Interviewer: The target is the proteasome component Ecm29 N-terminal domain-containing protein from Mesangiospermae, possibly one domain of it: MADSSSSSAASTAVASSDSEREELLDRMLTRLALCDDSKLQPLLSKLLPLTISSLSSQSPAVRNKVLEILSHVNKRVKHQLEIGLPLLELWKLYSEANAAPMVRNFCIVYIEMAFERVHGKEKEDLVPLLVVNISKLPHQHQEIILRIATKA
The starting design is a 69-residue minibinder: SLLARYKKELPEALKEYKEAKAKGDEEKKKKAREKADYLSFEGARILFEEEDDVPGAARLYQIPEDAYN
The structures and the changes in binding discussed here are all computed by a prediction model; none has been measured in a lab.
Take V54Q first. Does it make this binder stickier to the target?

Designer: V54 sits on the binder's helix 3 and packs against the target's L67, L70 and F106. The prediction is no, far less sticky, so the starting design remains the current lead. The model settles on no reliable placement for Q54, so there are no new contacts to read. A likely reason is polarity: V54 sits among greasy target side chains, and glutamine brings an amide that prefers water.

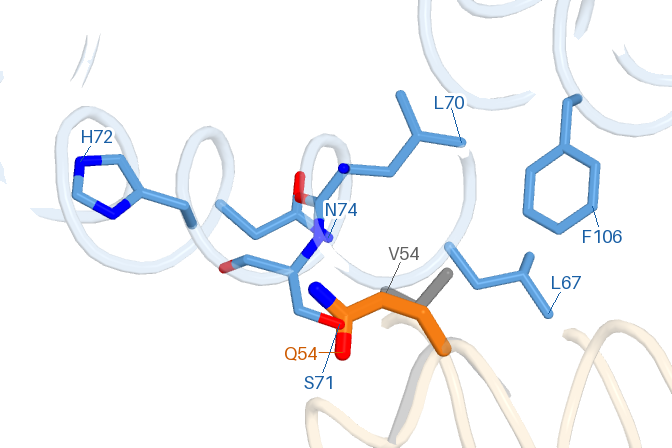
V54Q laid onto the earlier design's pose, with the old side chain gray, the new one orange and the target's L67, L70 and F106 among the residues in blue. Each close-up shows one of several predicted models, with close polar atoms joined by dashes; the discussion ignores those that don't recur across predictions.

Interviewer: Next is a pair on the current lead, D37V + A58L. Is it favourable or unfavourable for binding?

Designer: D37, on helix 2, only grazes the target's Q140. A58, on helix 3, packs against L67, M102 and F106. The pair is predicted to be strongly unfavourable, and the lead is unchanged. Neither new residue is placed with confidence. Leucine is much larger than alanine, so crowding at 58 is a reasonable suspicion, but the two substitutions came together and the blame can't be divided.

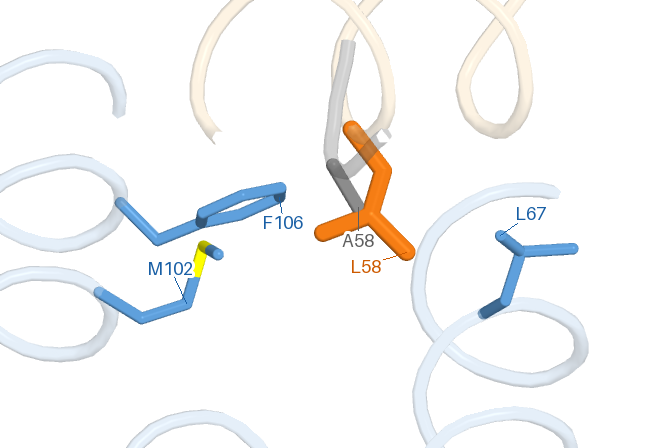
A58L, from the paired design, beside the target's L67, M102 and F106.

Interviewer: Now Q62N + E65D, both on helix 3. Which is predicted to bind more strongly, this design or the current lead?

Designer: In the lead, Q62 packs against the target's M102 and E65 against P101. The lead is predicted to bind far more strongly, so it stays. N62 still touches M102, but D65 has little left of the P101 contact. Elsewhere, the binder's E49 gains a salt bridge with the target's R147, while F41 loses I108. Both new side chains are one carbon shorter with the same chemistry, so lost reach is a plausible cause, though which position matters more is unknown.

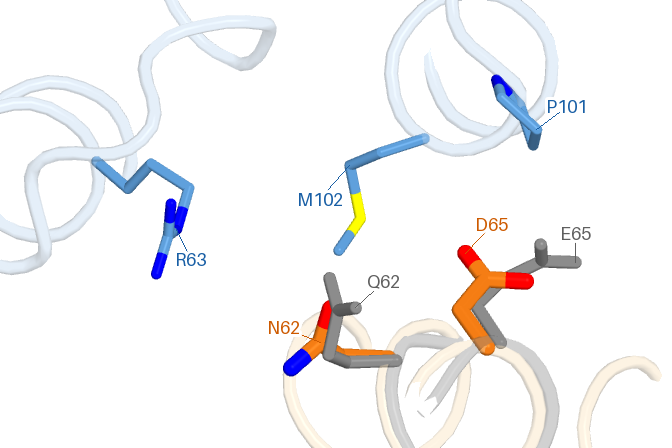
Q62N + E65D, with the target's P101 and M102.

Interviewer: Back to position 54, with V54S on the same lead. What's the predicted verdict?

Designer: The residue being replaced is again the valine that touches L67, L70 and F106. The verdict is unfavourable: much weaker predicted binding, and no change of lead. This time the new residue is placed. S54 keeps L67 and gains a hydrogen bond to the target's S71, but L70 and F106 are gone. The hydrogen bond apparently doesn't repay the lost greasy contact. That fits V54Q too, since both substitutions put a polar group where valine was.

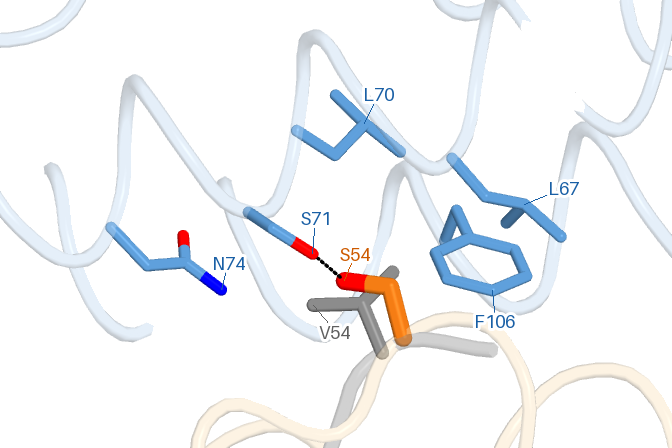
V54S, with the target's L67, L70, S71 and F106.

Interviewer: Does F48R weaken binding?

Designer: F48 is on helix 2 and touches a broad patch of the target: N74, F106, V109, Y110 and M113. Yes, the substitution is predicted to weaken binding, plainly though not drastically, and the lead holds. R48 keeps only V109 from that patch, and F41 loses I108. The probable reason is that a charged side chain is a poor substitute for an aromatic ring on a mostly hydrophobic surface.

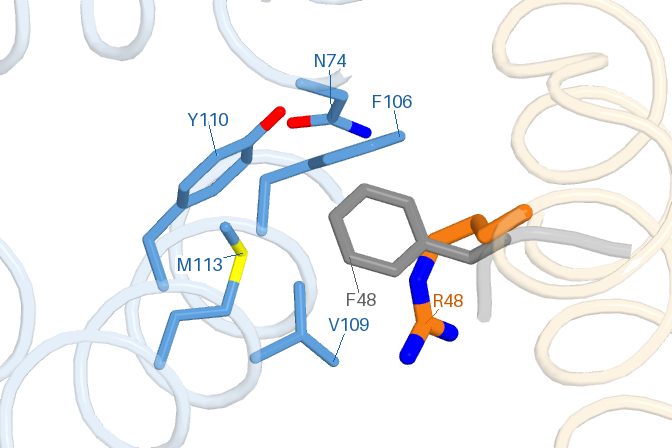
F48R, with the target's N74, F106, V109, Y110 and M113.

Interviewer: What about keeping an aromatic there, in F48Y + Q62Y? Is that design stickier than the current lead?

Designer: It replaces the same F48, plus Q62, which rests on M102. The prediction is no, far less sticky, and the lead stays. Neither tyrosine gets a dependable placement, so the contacts can't explain the result. Tyrosine adds a hydroxyl to phenylalanine's ring, and that may not suit the patch under F48. The bulkier residue at 62 could equally be the problem.

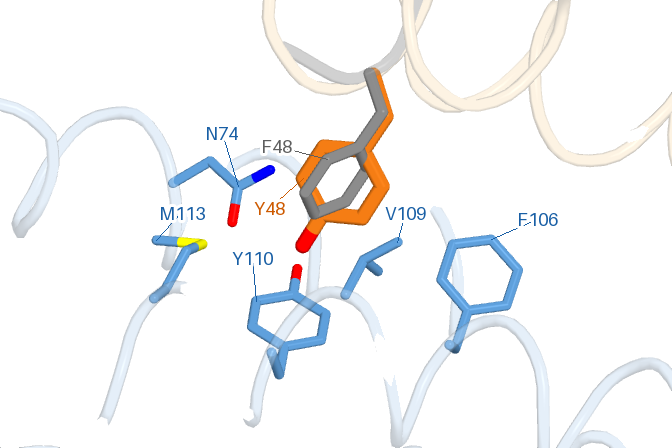
F48Y, from the paired design, laid onto the earlier design's pose beside the target's F106, V109, Y110 and M113.

Interviewer: Consider E49A on the current lead. Favourable or unfavourable?

Designer: E49, on helix 2, sits near the target's E112, and two negative charges side by side should repel. Even so, the prediction is neither: the substitution looks neutral, so the lead isn't replaced. A49 makes only a slight contact with the target's K78, and A58 loses M102. Removing the repulsion may be offset by losing contact, but the model doesn't show that directly.

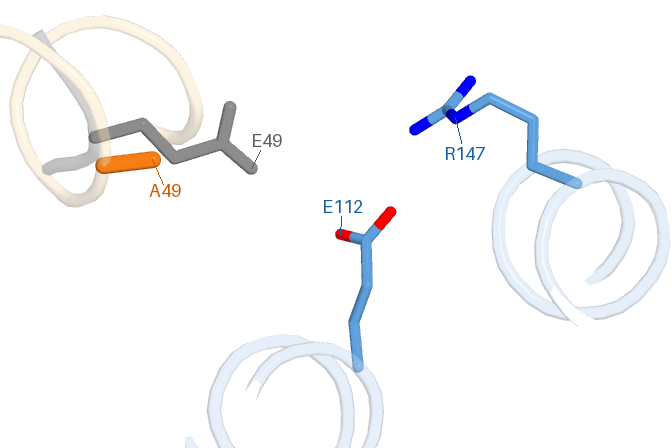
E49A, with the target's E112 and R147.

Interviewer: Return to the 62 and 65 pair, now as Q62L + E65D. How does it rank against the current lead?

Designer: The starting contacts are as before, Q62 on M102 and E65 on P101. The lead is predicted to be much the stronger binder, and it stays. Neither new residue has a trustworthy position. A greasy leucine near M102 sounds reasonable, yet it doesn't rescue the design. E65D is common to this design and the asparagine one, so it may be the shared weakness, but it has never been tried alone.

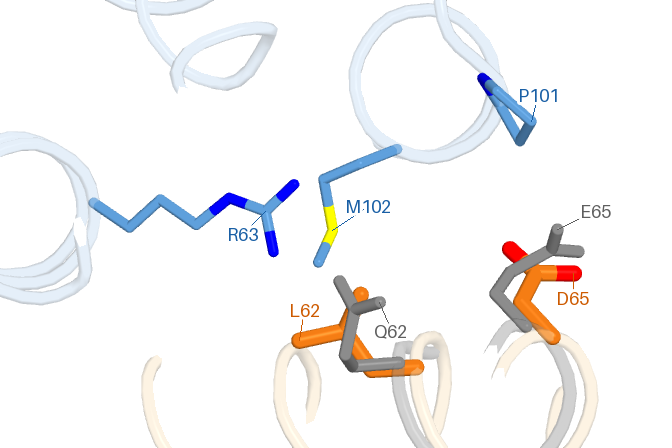
Q62L + E65D, with the target's P101 and M102.

Interviewer: Now R33K + Y61W. What's the predicted verdict?

Designer: R33, on helix 2, has no steady contact with the target. Y61, on helix 3, packs against M102, N105 and F106. The verdict is favourable: stronger predicted binding, so this design becomes the current lead, carrying K33 and W61. K33 still touches nothing steadily, while W61 keeps all of tyrosine's contacts and adds V109. The larger aromatic surface is the likelier source of the gain, though the pair was never split.

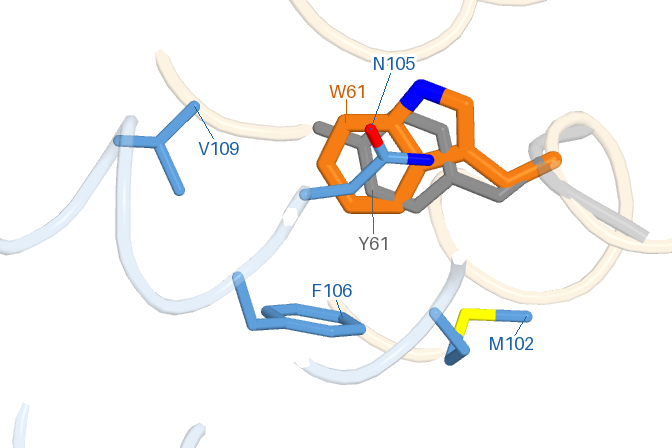
Y61W, from the paired design, with the target's M102, N105, F106 and V109.

Interviewer: From that new lead, does W61D weaken binding?

Designer: It removes the tryptophan that touches M102, N105, F106 and V109. No, predicted binding looks unaffected, and the lead with W61 is kept. D61 still reaches M102 and N105, with a hydrogen bond to N105, but loses F106 and V109. Meanwhile the binder's Y38 picks up Q140 and E143, including a hydrogen bond to E143. Those gains may compensate for the lost packing. Position 61 evidently tolerates more than greasy side chains.

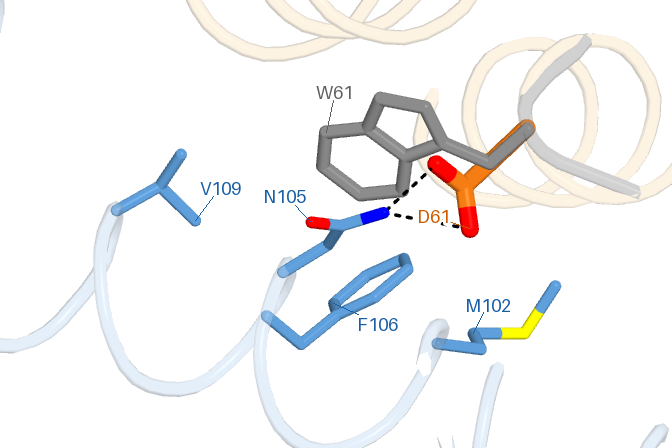
W61D, with the target's M102, N105, F106 and V109.

Interviewer: Try F48R + A58I on the current lead. Stickier or not?

Designer: F48 covers the patch from N74 to M113, and A58 touches L67, M102 and F106. The design is predicted to be far less sticky, leaving the lead in place. Neither new side chain is placed confidently. F48R alone was already predicted to hurt in the earlier lead, so the arginine's charge is a probable contributor. Isoleucine's extra bulk at 58 may add to it, but that isn't isolated.

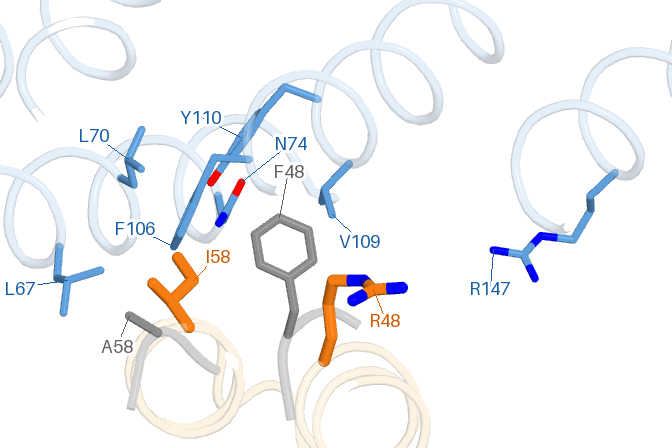
F48R + A58I, with the target's L67, F106, V109 and Y110 among the residues drawn.

Interviewer: Is E42H favourable or unfavourable?

Designer: E42, on helix 2, faces the target's E143, another pairing of like charges. The prediction is neither, with no real difference from the lead, which stays. H42 forms a hydrogen bond with E143. Y38 also touches E143, F41 reaches V109, and R45 forms a salt bridge with E112. The contacts look better on paper, and nothing in them explains why the prediction doesn't improve.

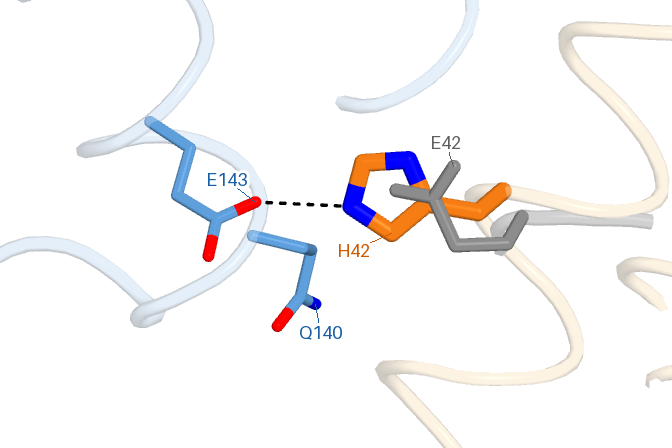
E42H, with the target's Q140 and E143.

Interviewer: And E49F, ranked against the current lead?

Designer: In this lead, E49 is still close to E112 but also has a salt bridge with the target's R147. Neither design is predicted to be stronger; they look equivalent, so the lead stands. F49 packs against V109, E112 and M113, and R45 gains a salt bridge with E112. The new packing may simply balance the lost salt bridge. With alanine also neutral here, position 49 looks permissive.

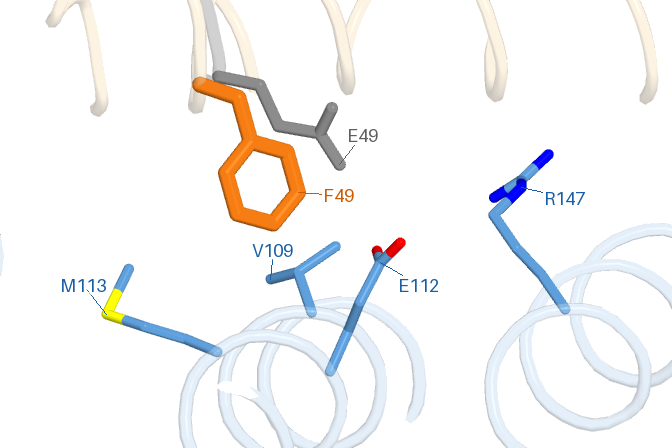
E49F, with the target's V109, E112, M113 and R147.

Interviewer: Position 61 again: W61L. What's the verdict?

Designer: The tryptophan's contacts are M102, N105, F106 and V109. The verdict is favourable, with stronger predicted binding, and L61 enters the current lead alongside K33. L61 keeps every contact except V109. Y38 gains Q140 and E143, while A58 loses M102. The Y38 gains can't be the whole story, because W61D showed them too without improving. Leucine combines them with contact to F106, which aspartate lacks, and that may be the difference.

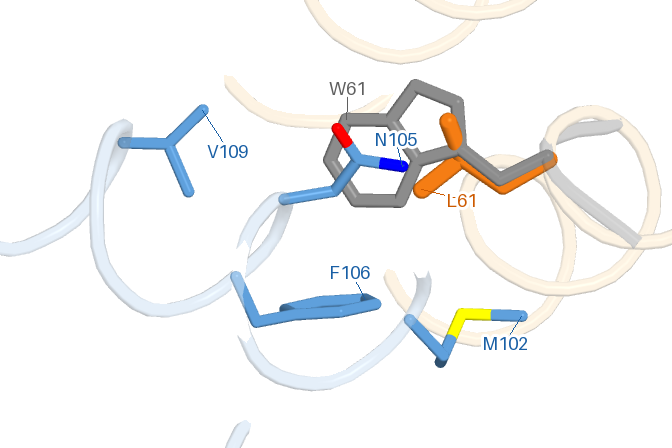
W61L, with the target's M102, N105, F106 and V109.

Interviewer: Does F41Y + L61K weaken binding?

Designer: F41, on helix 2, packs against N105, I108, V109, Q140, H141 and I144. L61 touches M102, N105 and F106. Yes, the pair is predicted to weaken binding greatly, so the lead keeps F41 and L61. Neither replacement has a reliable placement. Both add polarity at largely greasy contacts, which is a plausible cause, but the design can't say which substitution does the damage.

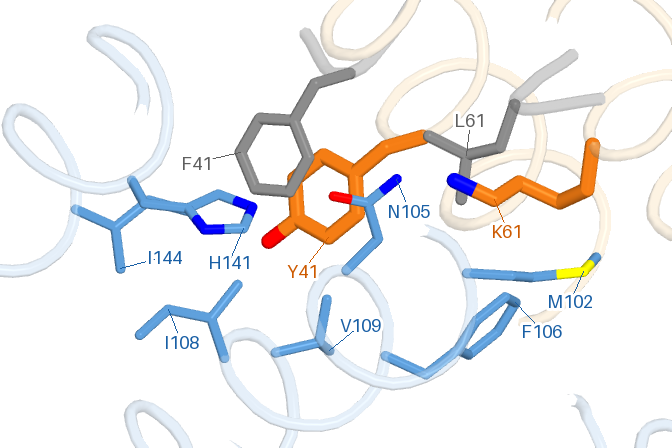
F41Y + L61K, with the target's N105, F106, I108, V109 and I144 among the residues drawn.

Interviewer: Last question on position 42: is E42F stickier than the current lead?

Designer: The glutamate there still sits near E143 with the same negative charge. The prediction is no, about equally sticky, and the lead is retained. F42 packs against Q140, E143 and I144, and R45 gains I144 plus a salt bridge with E112. As with histidine, extra contacts bring no predicted gain, and the contacts don't show why.

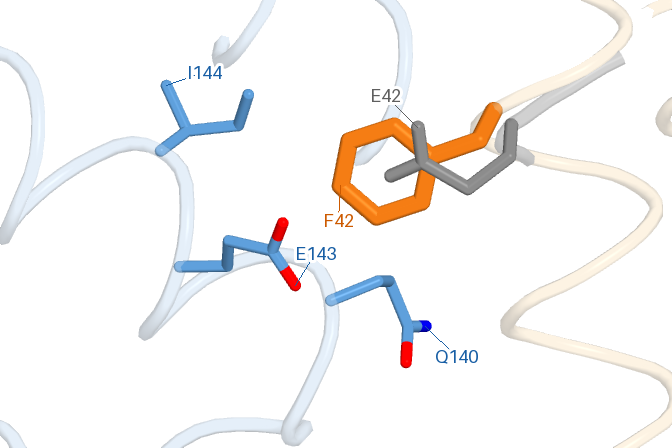
E42F, with the target's Q140, E143 and I144.

Interviewer: So which design is the overall best?

Designer: The one carrying R33K + Y61L relative to the start. It is predicted to bind far better than the starting design, with a confidently modelled interface: SLLARYKKELPEALKEYKEAKAKGDEEKKKKAKEKADYLSFEGARILFEEEDDVPGAARLLQIPEDAYN

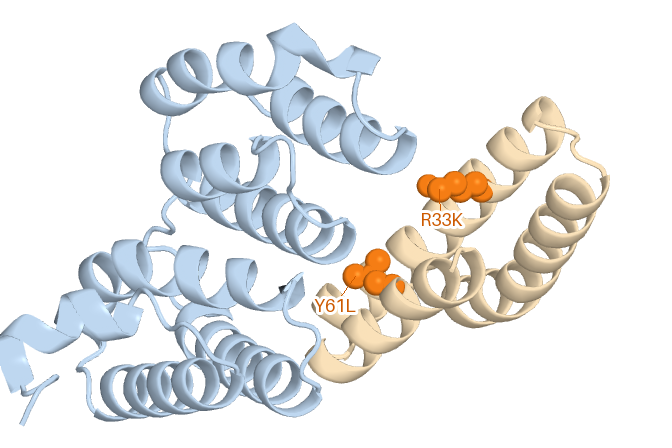
The whole final complex, with the target pale blue, the binder pale orange and the side chains that differ from the start as orange spheres.

Interviewer: What does this target want from a binder?

Designer: The predictions favor a greasy core. At 54, keep valine against L67, L70 and F106; both polar replacements cost a lot. At 48, keep phenylalanine over F106, V109, Y110 and M113. Arginine is predicted to hurt there, and tyrosine is suspect, though tested only in a pair. F41 has a similarly broad contact and is best left alone, on thinner evidence.

At 61, leucine is the best choice seen. Tryptophan is good and aspartate matches it, so polarity alone doesn't rule a residue out; lysine failed only alongside F41Y. At 58, small alanine is the safe choice, since both larger replacements sat in poor designs, always with a partner. Q62 and E65 are also safest unchanged, with the same caution about pairs.

Positions 42 and 49 are forgiving. Their glutamates sit near the target's E143 and E112, yet removing that like charge brings no predicted gain. The broader lesson is to protect the greasy contacts first, and not to assume that an added hydrogen bond or salt bridge will strengthen binding.